A minibinder for a NUDIX family hydrolase

The target is a NUDIX family hydrolase from the Microgenomates group.

Target sequence: MSRYHQDEETRVSGERHAGIVIKDKKILLIHRIKEGYEYYVFPGGHRRIDETGSQTVIREAAEETGIKVNDPELAFEFKDYRTRNTDYYYFCEGNQGDQPHLNGEEAGADPEVDYYDPLWINLEKIEELNILPKYAKWWLIEFLKNK

Starting binder sequence: MKSFEEAKEEYKKSRDKIEDKYEKKAEGKDLSFKEEDELEDAMLAELKKAYKEYKEYKEKLEQ

Computed backbone of the complex, before any changes:
């Protein structure tokens, strides 16, 4: 049962759901540049009140990258101490071979303010990238070592 | 000697303490990206250590 904090509306559900989407030795990530800081994140977002976490991942991946994902399975979770959200991570299979993209009109947004580019990245490259959050990157690398 | 259930519970408590520690370190601060990166590195190091200790103990119990 949720706790009743008076600011619940501004922090919607207290949950974030993200996908670790792998296909053909590549992982689906979103390349971000914000205020000169470059990093990569997993597709995901806040759950709507009428969604499961799995449905959230499917919707967010489609919206953010155009990639259809299948069968999200919860892999791990951790608490984001800055926002107090619980972030949930799901292993997923990518189902479409198309190049990921944002909508062209939205991709025309000013990249100096908030750059946003989804792409497939070779798994062999992920250790070199500034993938955030660092706990999710670490857990992913540990998972891949045990395959 | 601790059971599997006791070791798991101690690991959960260690994780909770580490998360609380870093929540307090960040509370009410307007951190730069560099400062956040350093804090996240420190927290990750502690989480890795807690997990390694739990994993090693669990392996001893399985022998």
């Amino acid at each position: 049962m949720s706790r009743y904090h008076q600011d619940e509306e501004t922090r919607v559900s207290g949950e974030r759901h993200a996908g670790i989407v792998i296909k053909d030795k590549k992982i689906l990530l979103i390349h971000r540049i914000k205020e000169g800081y470059e990093y990569y994140v997993f597709p995901g977002g806040h759950r709507r009140i009428d969604e499961t976490g799995s449905q959230t991942v499917i919707r967010e991946a489609a919206e953010e990258t155009g990639i259809k994902v299948n069968d999200p399975e919860l892999a791990f979770e951790f608490k984001d101490y800055r926002t107090r959200n619980t972030d949930y991570y799901y292993f997923c299979e990518g189902n479409q071979g198309d190049q990921p993209h944002l909508n062209g009109e939205e991709a025309g947004a000013d990249p100096e303010v908030d750059y946003y580019d989804p792409l497939w990245i070779n798994l062999e490259k992920i250790e070199e990238l500034n993938i955030l959050p660092k706990y999710a990157k670490w857990w992913l690398i540990e998972f891949l070592k045990n395959k | 000697m601790k059971s599997f259930e006791e070791a798991k519970e101690e690991y959960k408590k260690s994780r909770d303490k580490i998360e609380d520690k870093y929540e307090k370190k960040a509370e009410g601060k307007d951190l730069s990206f560099k400062e956040e990166d350093e804090l996240e590195d420190a927290m990750l190091a502690e989480l890795k250590k807690a997990y390694k200790e739990y994993k090693e103990y669990k392996e001893k119990l399985e022998q």

All structures and binding effects described here are inferred by computation, not observed in experiments.

Round 1. Swapping the binder's glutamate 19 to glutamine, glutamate 23 to leucine and glutamate 36 to leucine leaves the calculation indifferent. On helix 1, Gln19 packs against target Phe78 and Lys79 and hydrogen-bonds to the Lys79 backbone, while Leu23 keeps touching target Tyr81 but loses salt bridges to Lys79 and Arg84. On helix 2, Leu36 trades a salt bridge with target Arg82 for a backbone hydrogen bond to Tyr81. Gains and losses may cancel, and the starting design remains the baseline.

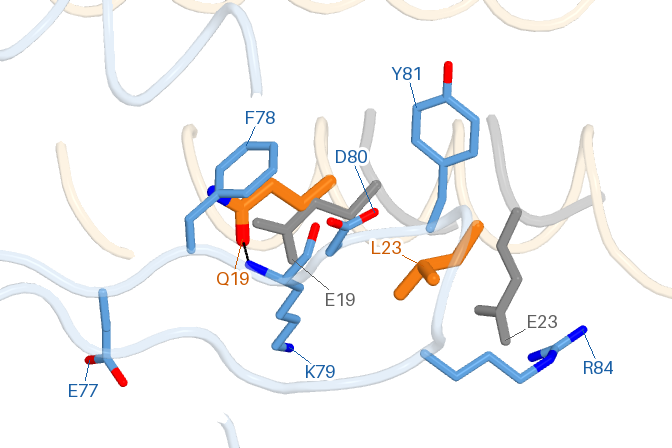
Glutamate 23 to leucine and glutamate 19 to glutamine near target Phe78, Lys79, Tyr81 and Arg84, with old side chains gray, new ones orange and target residues blue. Only one of the repeated predictions is pictured each time, with dashes for its possible hydrogen bonds; the description keeps to bonds found in a majority of the models.

Round 2. Phenylalanine 33 to tyrosine, glutamate 40 to proline and methionine 43 to asparagine, all in helix 2, are disfavored by the calculation. The binder shifts to a different pose, where Tyr33 lies against target Tyr37, Tyr39, Val41 and Leu132 and hydrogen-bonds to Arg82. However, Pro40 loses the hydrogen bond to the target's Lys134 backbone, and Asn43 leaves target Tyr81. Proline may also distort the helix.

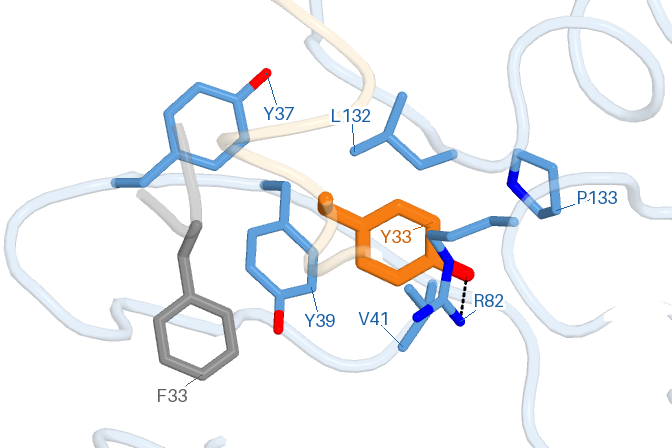
Phenylalanine 33 to tyrosine among target Tyr37, Tyr39, Arg82 and Leu132, with the old binder laid onto the new pose.

Round 3. With phenylalanine 33, leucine 44 and leucine 47 each swapped to isoleucine, the design is strongly disfavored. No reliable binding arrangement emerges. In the baseline, Phe33 rests on target Glu35 and Tyr37, while the leucines cover a helical patch formed by target Lys134, Tyr135 and Trp138. Isoleucine is equally hydrophobic, but branches next to the backbone and may fit these surfaces poorly.

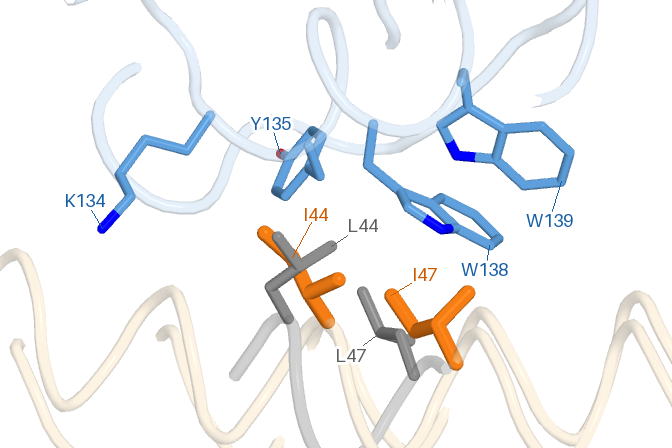
Leucine 44 and leucine 47 to isoleucine, with target Lys134, Tyr135, Trp138 and Trp139.

Round 4. Glutamate 19 to aspartate, glutamate 36 to leucine and leucine 44 to isoleucine are together disfavored. Asp19 only grazes target Lys79, as glutamate did, and Leu36 again forfeits the salt bridge to target Arg82. Ile44 still meets target Lys134 and Tyr135 but no longer reaches Trp138. Since Leu36 also appeared in the neutral first round, that lost aromatic contact is a plausible cost.

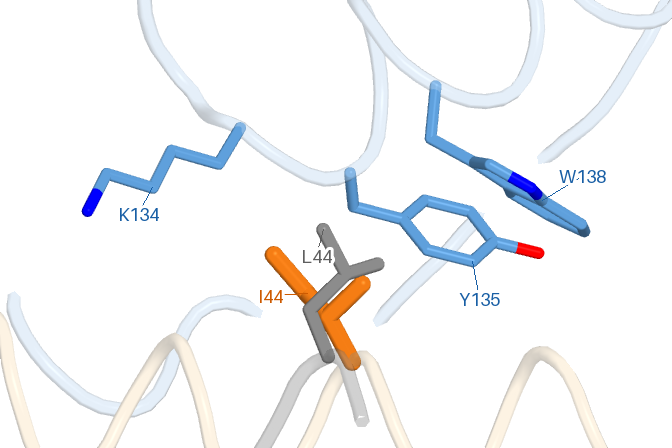
Leucine 44 to isoleucine beside target Lys134, Tyr135 and Trp138.

Round 5. Glutamate 19 to tryptophan and tyrosine 22 to tryptophan are neither favored nor disfavored. Trp19 spreads over the target strand from Glu77 to Lys79, while Trp22 stays at the edge of target Tyr81. Binder Arg15 and Asp20 gain salt bridges to target Glu77 and Lys79, respectively. The contacts do not explain why these additions bring no predicted benefit, and the baseline stands.

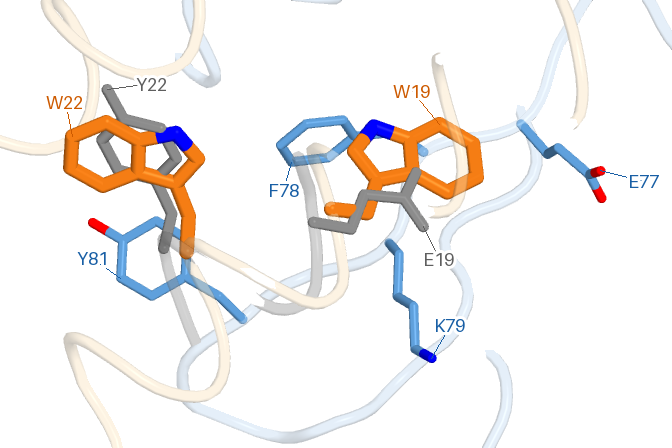
Glutamate 19 and tyrosine 22 to tryptophan along target Glu77, Phe78, Lys79 and Tyr81.

Round 6. Glutamate 19 to alanine and glutamate 23 to alanine are favored by the calculation. Ala19 packs on target Lys79, and Ala23 stays against target Tyr81 despite losing the bridges to Lys79 and Arg84. Binder Arg15 now engages target Glu77 through both a salt bridge and a backbone hydrogen bond, and binder Asp37 hydrogen-bonds to target Tyr37. Small, helix-friendly side chains may let helix 1 settle better against the strand. This pair enters the baseline.

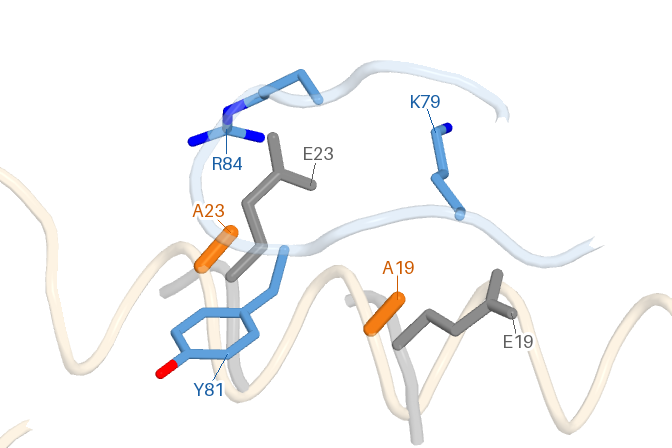
Glutamate 23 and glutamate 19 to alanine facing target Lys79, Tyr81 and Arg84.

Round 7. For arginine 15 to isoleucine with aspartate 16 to histidine, the design is disfavored. His16 makes fuller contact with target Lys79 than aspartate did, but Ile15 has no lasting contact with the target. A short hydrocarbon side chain cannot reproduce arginine's salt bridge and hydrogen bond to target Glu77, which probably accounts for the decline.

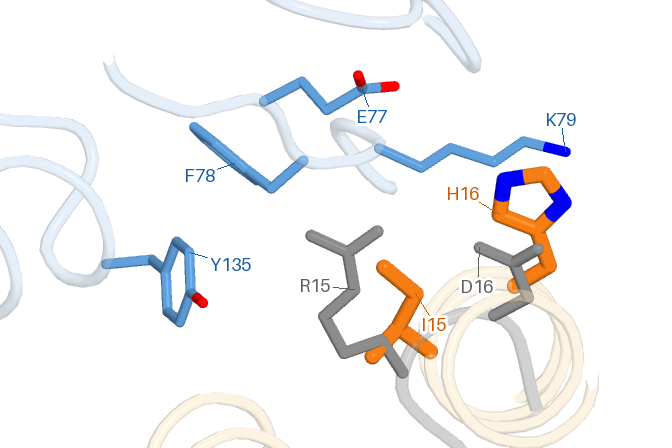
Arginine 15 to isoleucine and aspartate 16 to histidine near target Glu77, Phe78 and Lys79.

Round 8. Phenylalanine 33 to leucine, glutamate 36 to phenylalanine and aspartate 37 to valine make a combination the calculation disfavors. Leu33 leaves target Glu35 and touches Tyr37 and Tyr39, Phe36 lies on target Tyr81 and Arg82, and Val37 meets target Tyr37, Leu132 and Lys134. The salt bridges to Arg82 and Lys134 disappear, as does Asp37's hydrogen bond. Nonpolar packing seems an inadequate substitute on this charged surface.

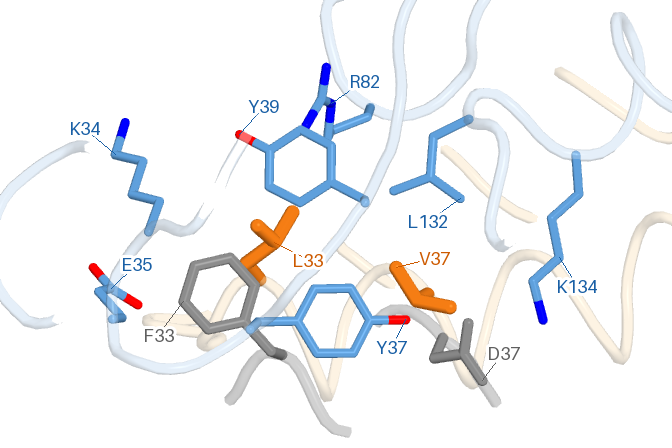
Phenylalanine 33 to leucine and aspartate 37 to valine near target Glu35, Tyr37, Tyr39, Leu132 and Lys134.

Round 9. Swapping alanine 23 to proline, glutamate 36 to aspartate and leucine 47 to phenylalanine is heavily disfavored. Asp36 preserves the bridge to target Arg82, and Phe47 extends from target Tyr135 to Phe76, Phe78, Trp138 and Trp139. Yet Pro23 and neighboring Ala26 lose target Tyr81, and the binder's contacts with target Glu35 and Tyr37 thin out. Proline may disrupt helix 1, or the bulkier Phe47 may displace the binder.

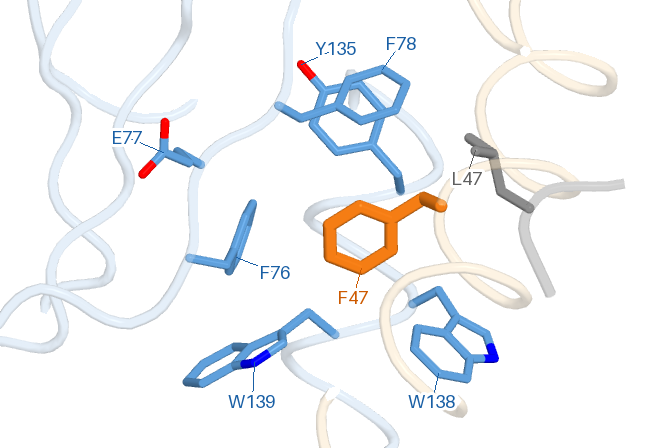
Leucine 47 to phenylalanine among target Phe76, Phe78, Tyr135, Trp138 and Trp139.

Round 10. Aspartate 37 to glutamate, leucine 47 to alanine and lysine 48 to alanine are disfavored by a wide margin. The longer Glu37 keeps the bridge to target Lys134 but loses the hydrogen bond to target Tyr37. The alanines still touch target Tyr135 and Trp138, though their methyl groups presumably cover much less of these rings. Farther away, binder Arg15 loses its salt bridge to target Glu77.

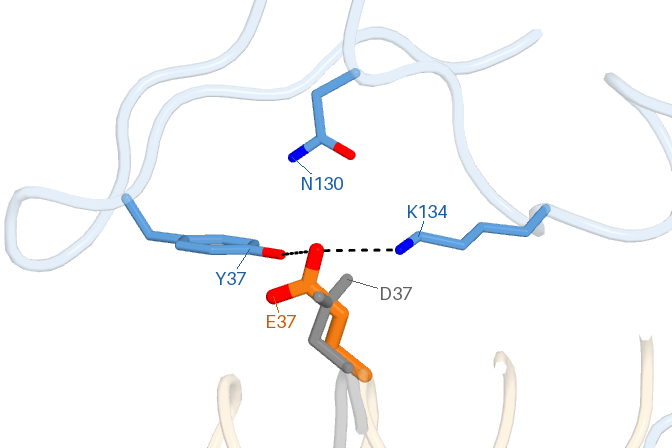
Aspartate 37 to glutamate beside target Tyr37, Asn130 and Lys134.

Round 11. Given glutamate 36 to aspartate and glutamate 40 to tyrosine, the calculation strongly disfavors the design. Asp36 still pairs with target Arg82. Tyr40 packs against target Tyr81, Arg82 and Lys134, but lacks glutamate's hydrogen bond to the Lys134 backbone, and binder Asp37 loses its bond to target Tyr37. Although binder Tyr51 newly reaches target Trp139, the polar contacts given up appear to matter more.

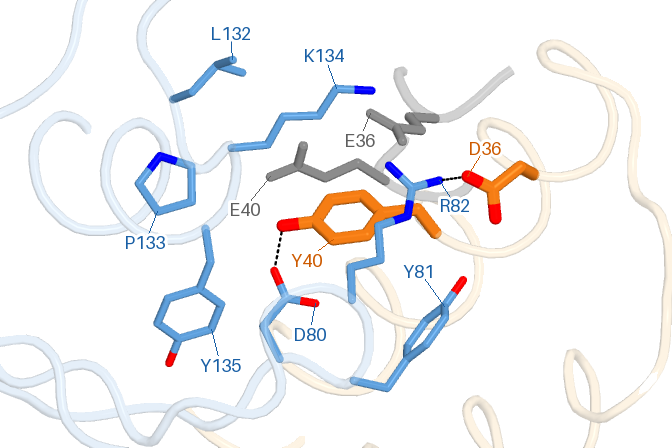
Glutamate 40 to tyrosine and glutamate 36 to aspartate near target Tyr81, Arg82, Pro133 and Lys134.

Round 12. Serine 14 to lysine, aspartate 16 to tyrosine and aspartate 41 to serine are jointly favored. Whereas Asp16 hardly reached target Lys79, Tyr16 packs on Lys79 and Glu77 and hydrogen-bonds to Glu77. Position 14 remains off the interface, and Ser41 keeps touching target Lys134 without the former salt bridge. Binder Glu27 gains a bridge to target Arg84. Tyrosine's ring and hydroxyl offer a plausible explanation, though its effect is not isolated. All three swaps join the baseline.

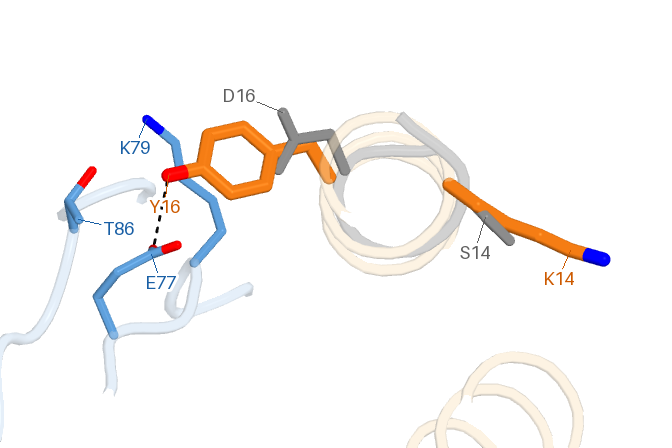
Aspartate 16 to tyrosine and serine 14 to lysine, with target Glu77, Lys79 and Thr86.

Round 13. The single swap of methionine 43 to glutamate is favored by the calculation. Both side chains pack from helix 2 onto target Tyr81. The backbone hydrogen bond to Tyr81 passes from binder Glu36 to Glu40, and binder Ala23 leaves target Arg84. An acid may suit the generally basic surroundings, but Glu43 forms no salt bridge, so the contacts explain little of the gain. Glu43 is carried into the baseline.

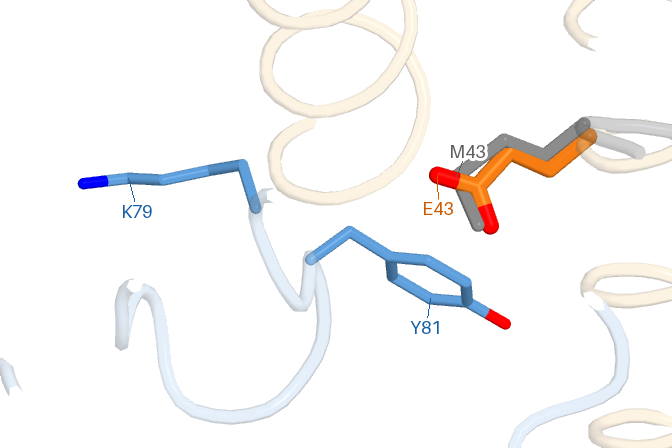
Methionine 43 to glutamate beside target Lys79 and Tyr81.

Round 14. Glutamate 36 to proline, glutamate 43 to aspartate and tyrosine 51 to isoleucine are sharply disfavored. The binder cannot be placed on the target with confidence. The original residues contact target Arg82, Tyr81 and Trp138, respectively, so the swaps disturb sites all along helix 2. Proline and aspartate also support helices less well than glutamate, but no single cause can be assigned.

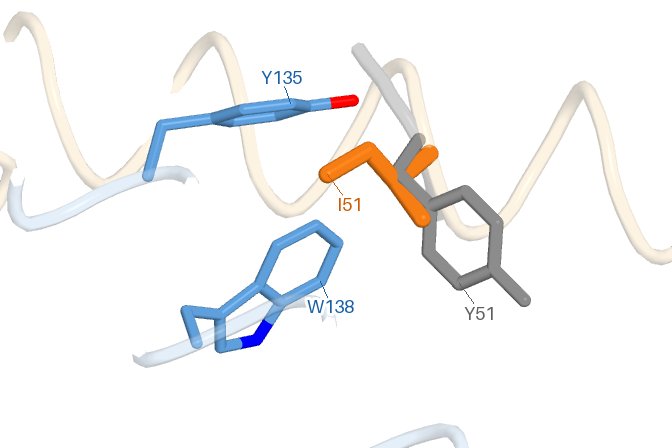
Tyrosine 51 to isoleucine near target Tyr135 and Trp138, with the variant laid onto the earlier design's pose.

Round 15. Swapping tyrosine 11 to phenylalanine, arginine 15 to leucine and aspartate 20 to glutamate is disfavored. Position 11 remains marginal to target Tyr135. Leu15 cannot make arginine's polar bonds to target Glu77, and binder Tyr16 loses that residue too. Glu20 keeps its charge but not the bridge to target Arg84, which also parts from binder Glu27. Helix 1 thus seems to lose its polar anchors at both sites.

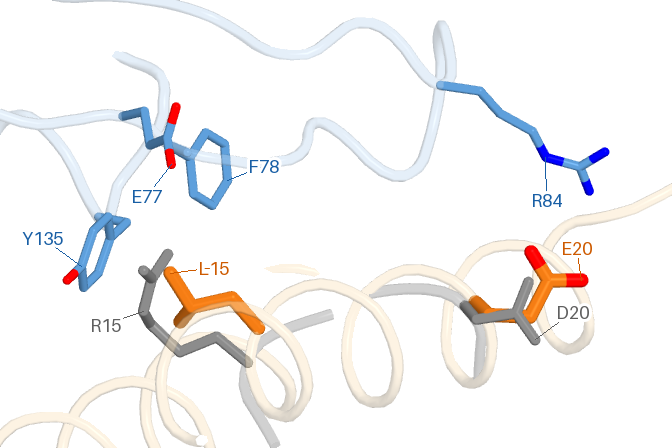
Arginine 15 to leucine and aspartate 20 to glutamate near target Glu77, Phe78 and Arg84.

Round 16. Arginine 15 to valine, tyrosine 16 to tryptophan and alanine 26 to histidine give a strongly disfavored design. Val15 merely brushes target Phe78, and Trp16 retains target Lys79 but, lacking tyrosine's hydroxyl, loses Glu77. Neither position now holds Glu77, which is the likely cost. New packing of His26 on target Tyr81 and Arg82 does not compensate.

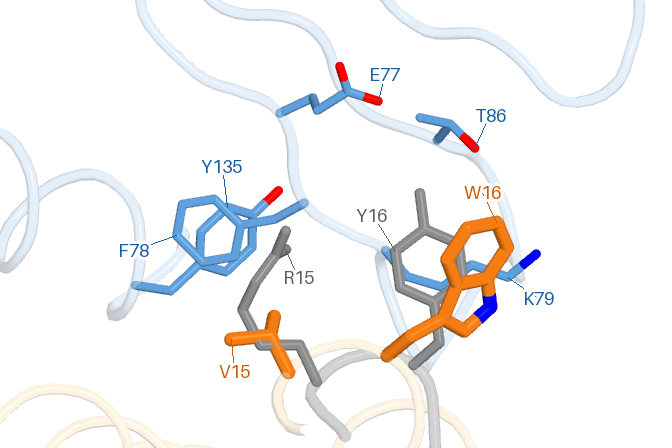
Tyrosine 16 to tryptophan and arginine 15 to valine along target Glu77, Phe78 and Lys79.

Round 17. With lysine 12 to tyrosine, alanine 26 to asparagine and phenylalanine 33 to isoleucine, the variant is disfavored. Position 12 stays peripheral to target Glu77, and Asn26 gains contact with target Tyr81. Where Phe33 spanned target Lys34, Glu35 and Tyr37, the smaller Ile33 meets only Tyr37. Binder Arg15 also loses its bridge to Glu77, and Tyr16 its packing there, so either region could be responsible.

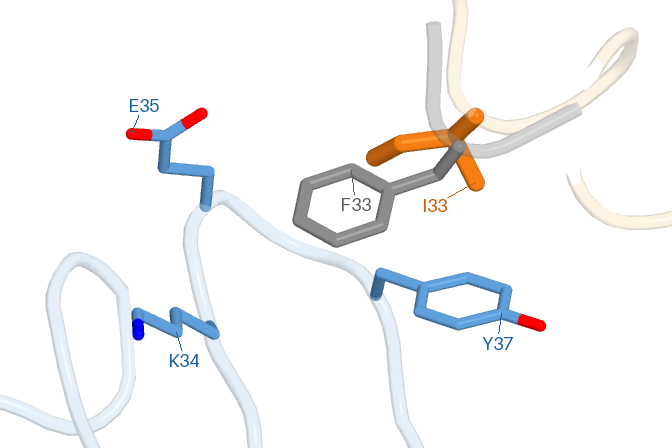
Phenylalanine 33 to isoleucine against target Lys34, Glu35 and Tyr37.

Round 18. Leucine 39 to isoleucine and lysine 48 to tryptophan are disfavored by the calculation. Ile39 still packs on target Tyr81, and Trp48 on target Trp138, so the larger ring finds no new partner. Binder Glu40 loses its backbone hydrogen bond to Tyr81, perhaps because of the branched residue beside it. The contacts otherwise say little about the decline.

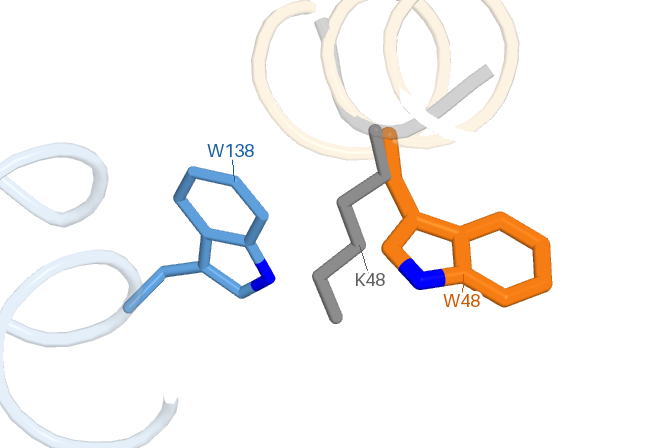
Lysine 48 to tryptophan beside target Trp138.

The best design is the baseline reached in round 13, which is strongly favored over the start and has a confidently predicted interface. It carries Lys14, Tyr16, Ala19, Ala23, Ser41 and Glu43.

Final binder sequence: MKSFEEAKEEYKKKRYKIADKYAKKAEGKDLSFKEEDELESAELAELKKAYKEYKEYKEKLEQ

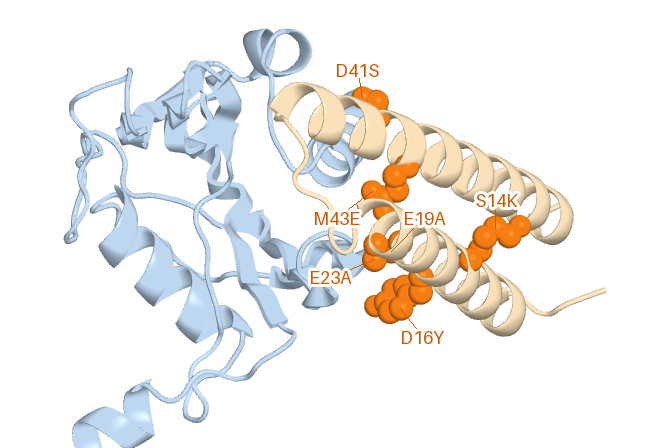
The final complex, with the target pale blue, the binder pale orange and side chains that differ from the start as orange spheres.

Along helix 1, the predictions favor polar partners for target Glu77: a long cation at binder position 15 and a hydrogen-bonding ring at 16. Small residues suit positions 19 and 23, facing target Lys79 and Tyr81, although some larger ones are tolerated. Binder Asp20 and Glu27 supply acids for target Arg84.

Along helix 2, they favor phenylalanine at 33 against target Lys34, Glu35 and Tyr37, followed by acids at 36, 37 and 40 for target Arg82 and Lys134. Binder Leu39 and Glu43 flank target Tyr81, and glutamate over methionine at 43 is the only preference tested alone. Leu44 and Leu47 provide hydrophobic cover for target Tyr135, with Leu44, Lys48 and Tyr51 lying on Trp138.

Because most swaps come in groups, the cautions are less certain for individual residues. The predictions argue against proline in the helices, isoleucine at 33 or 44, hydrophobic replacements for Arg15, and changing the length of the interface acids at 20, 36, 37 and 43. Extra aromatic contact alone is not enough, particularly when it displaces the hydrogen bonds to target Glu77 or Lys134.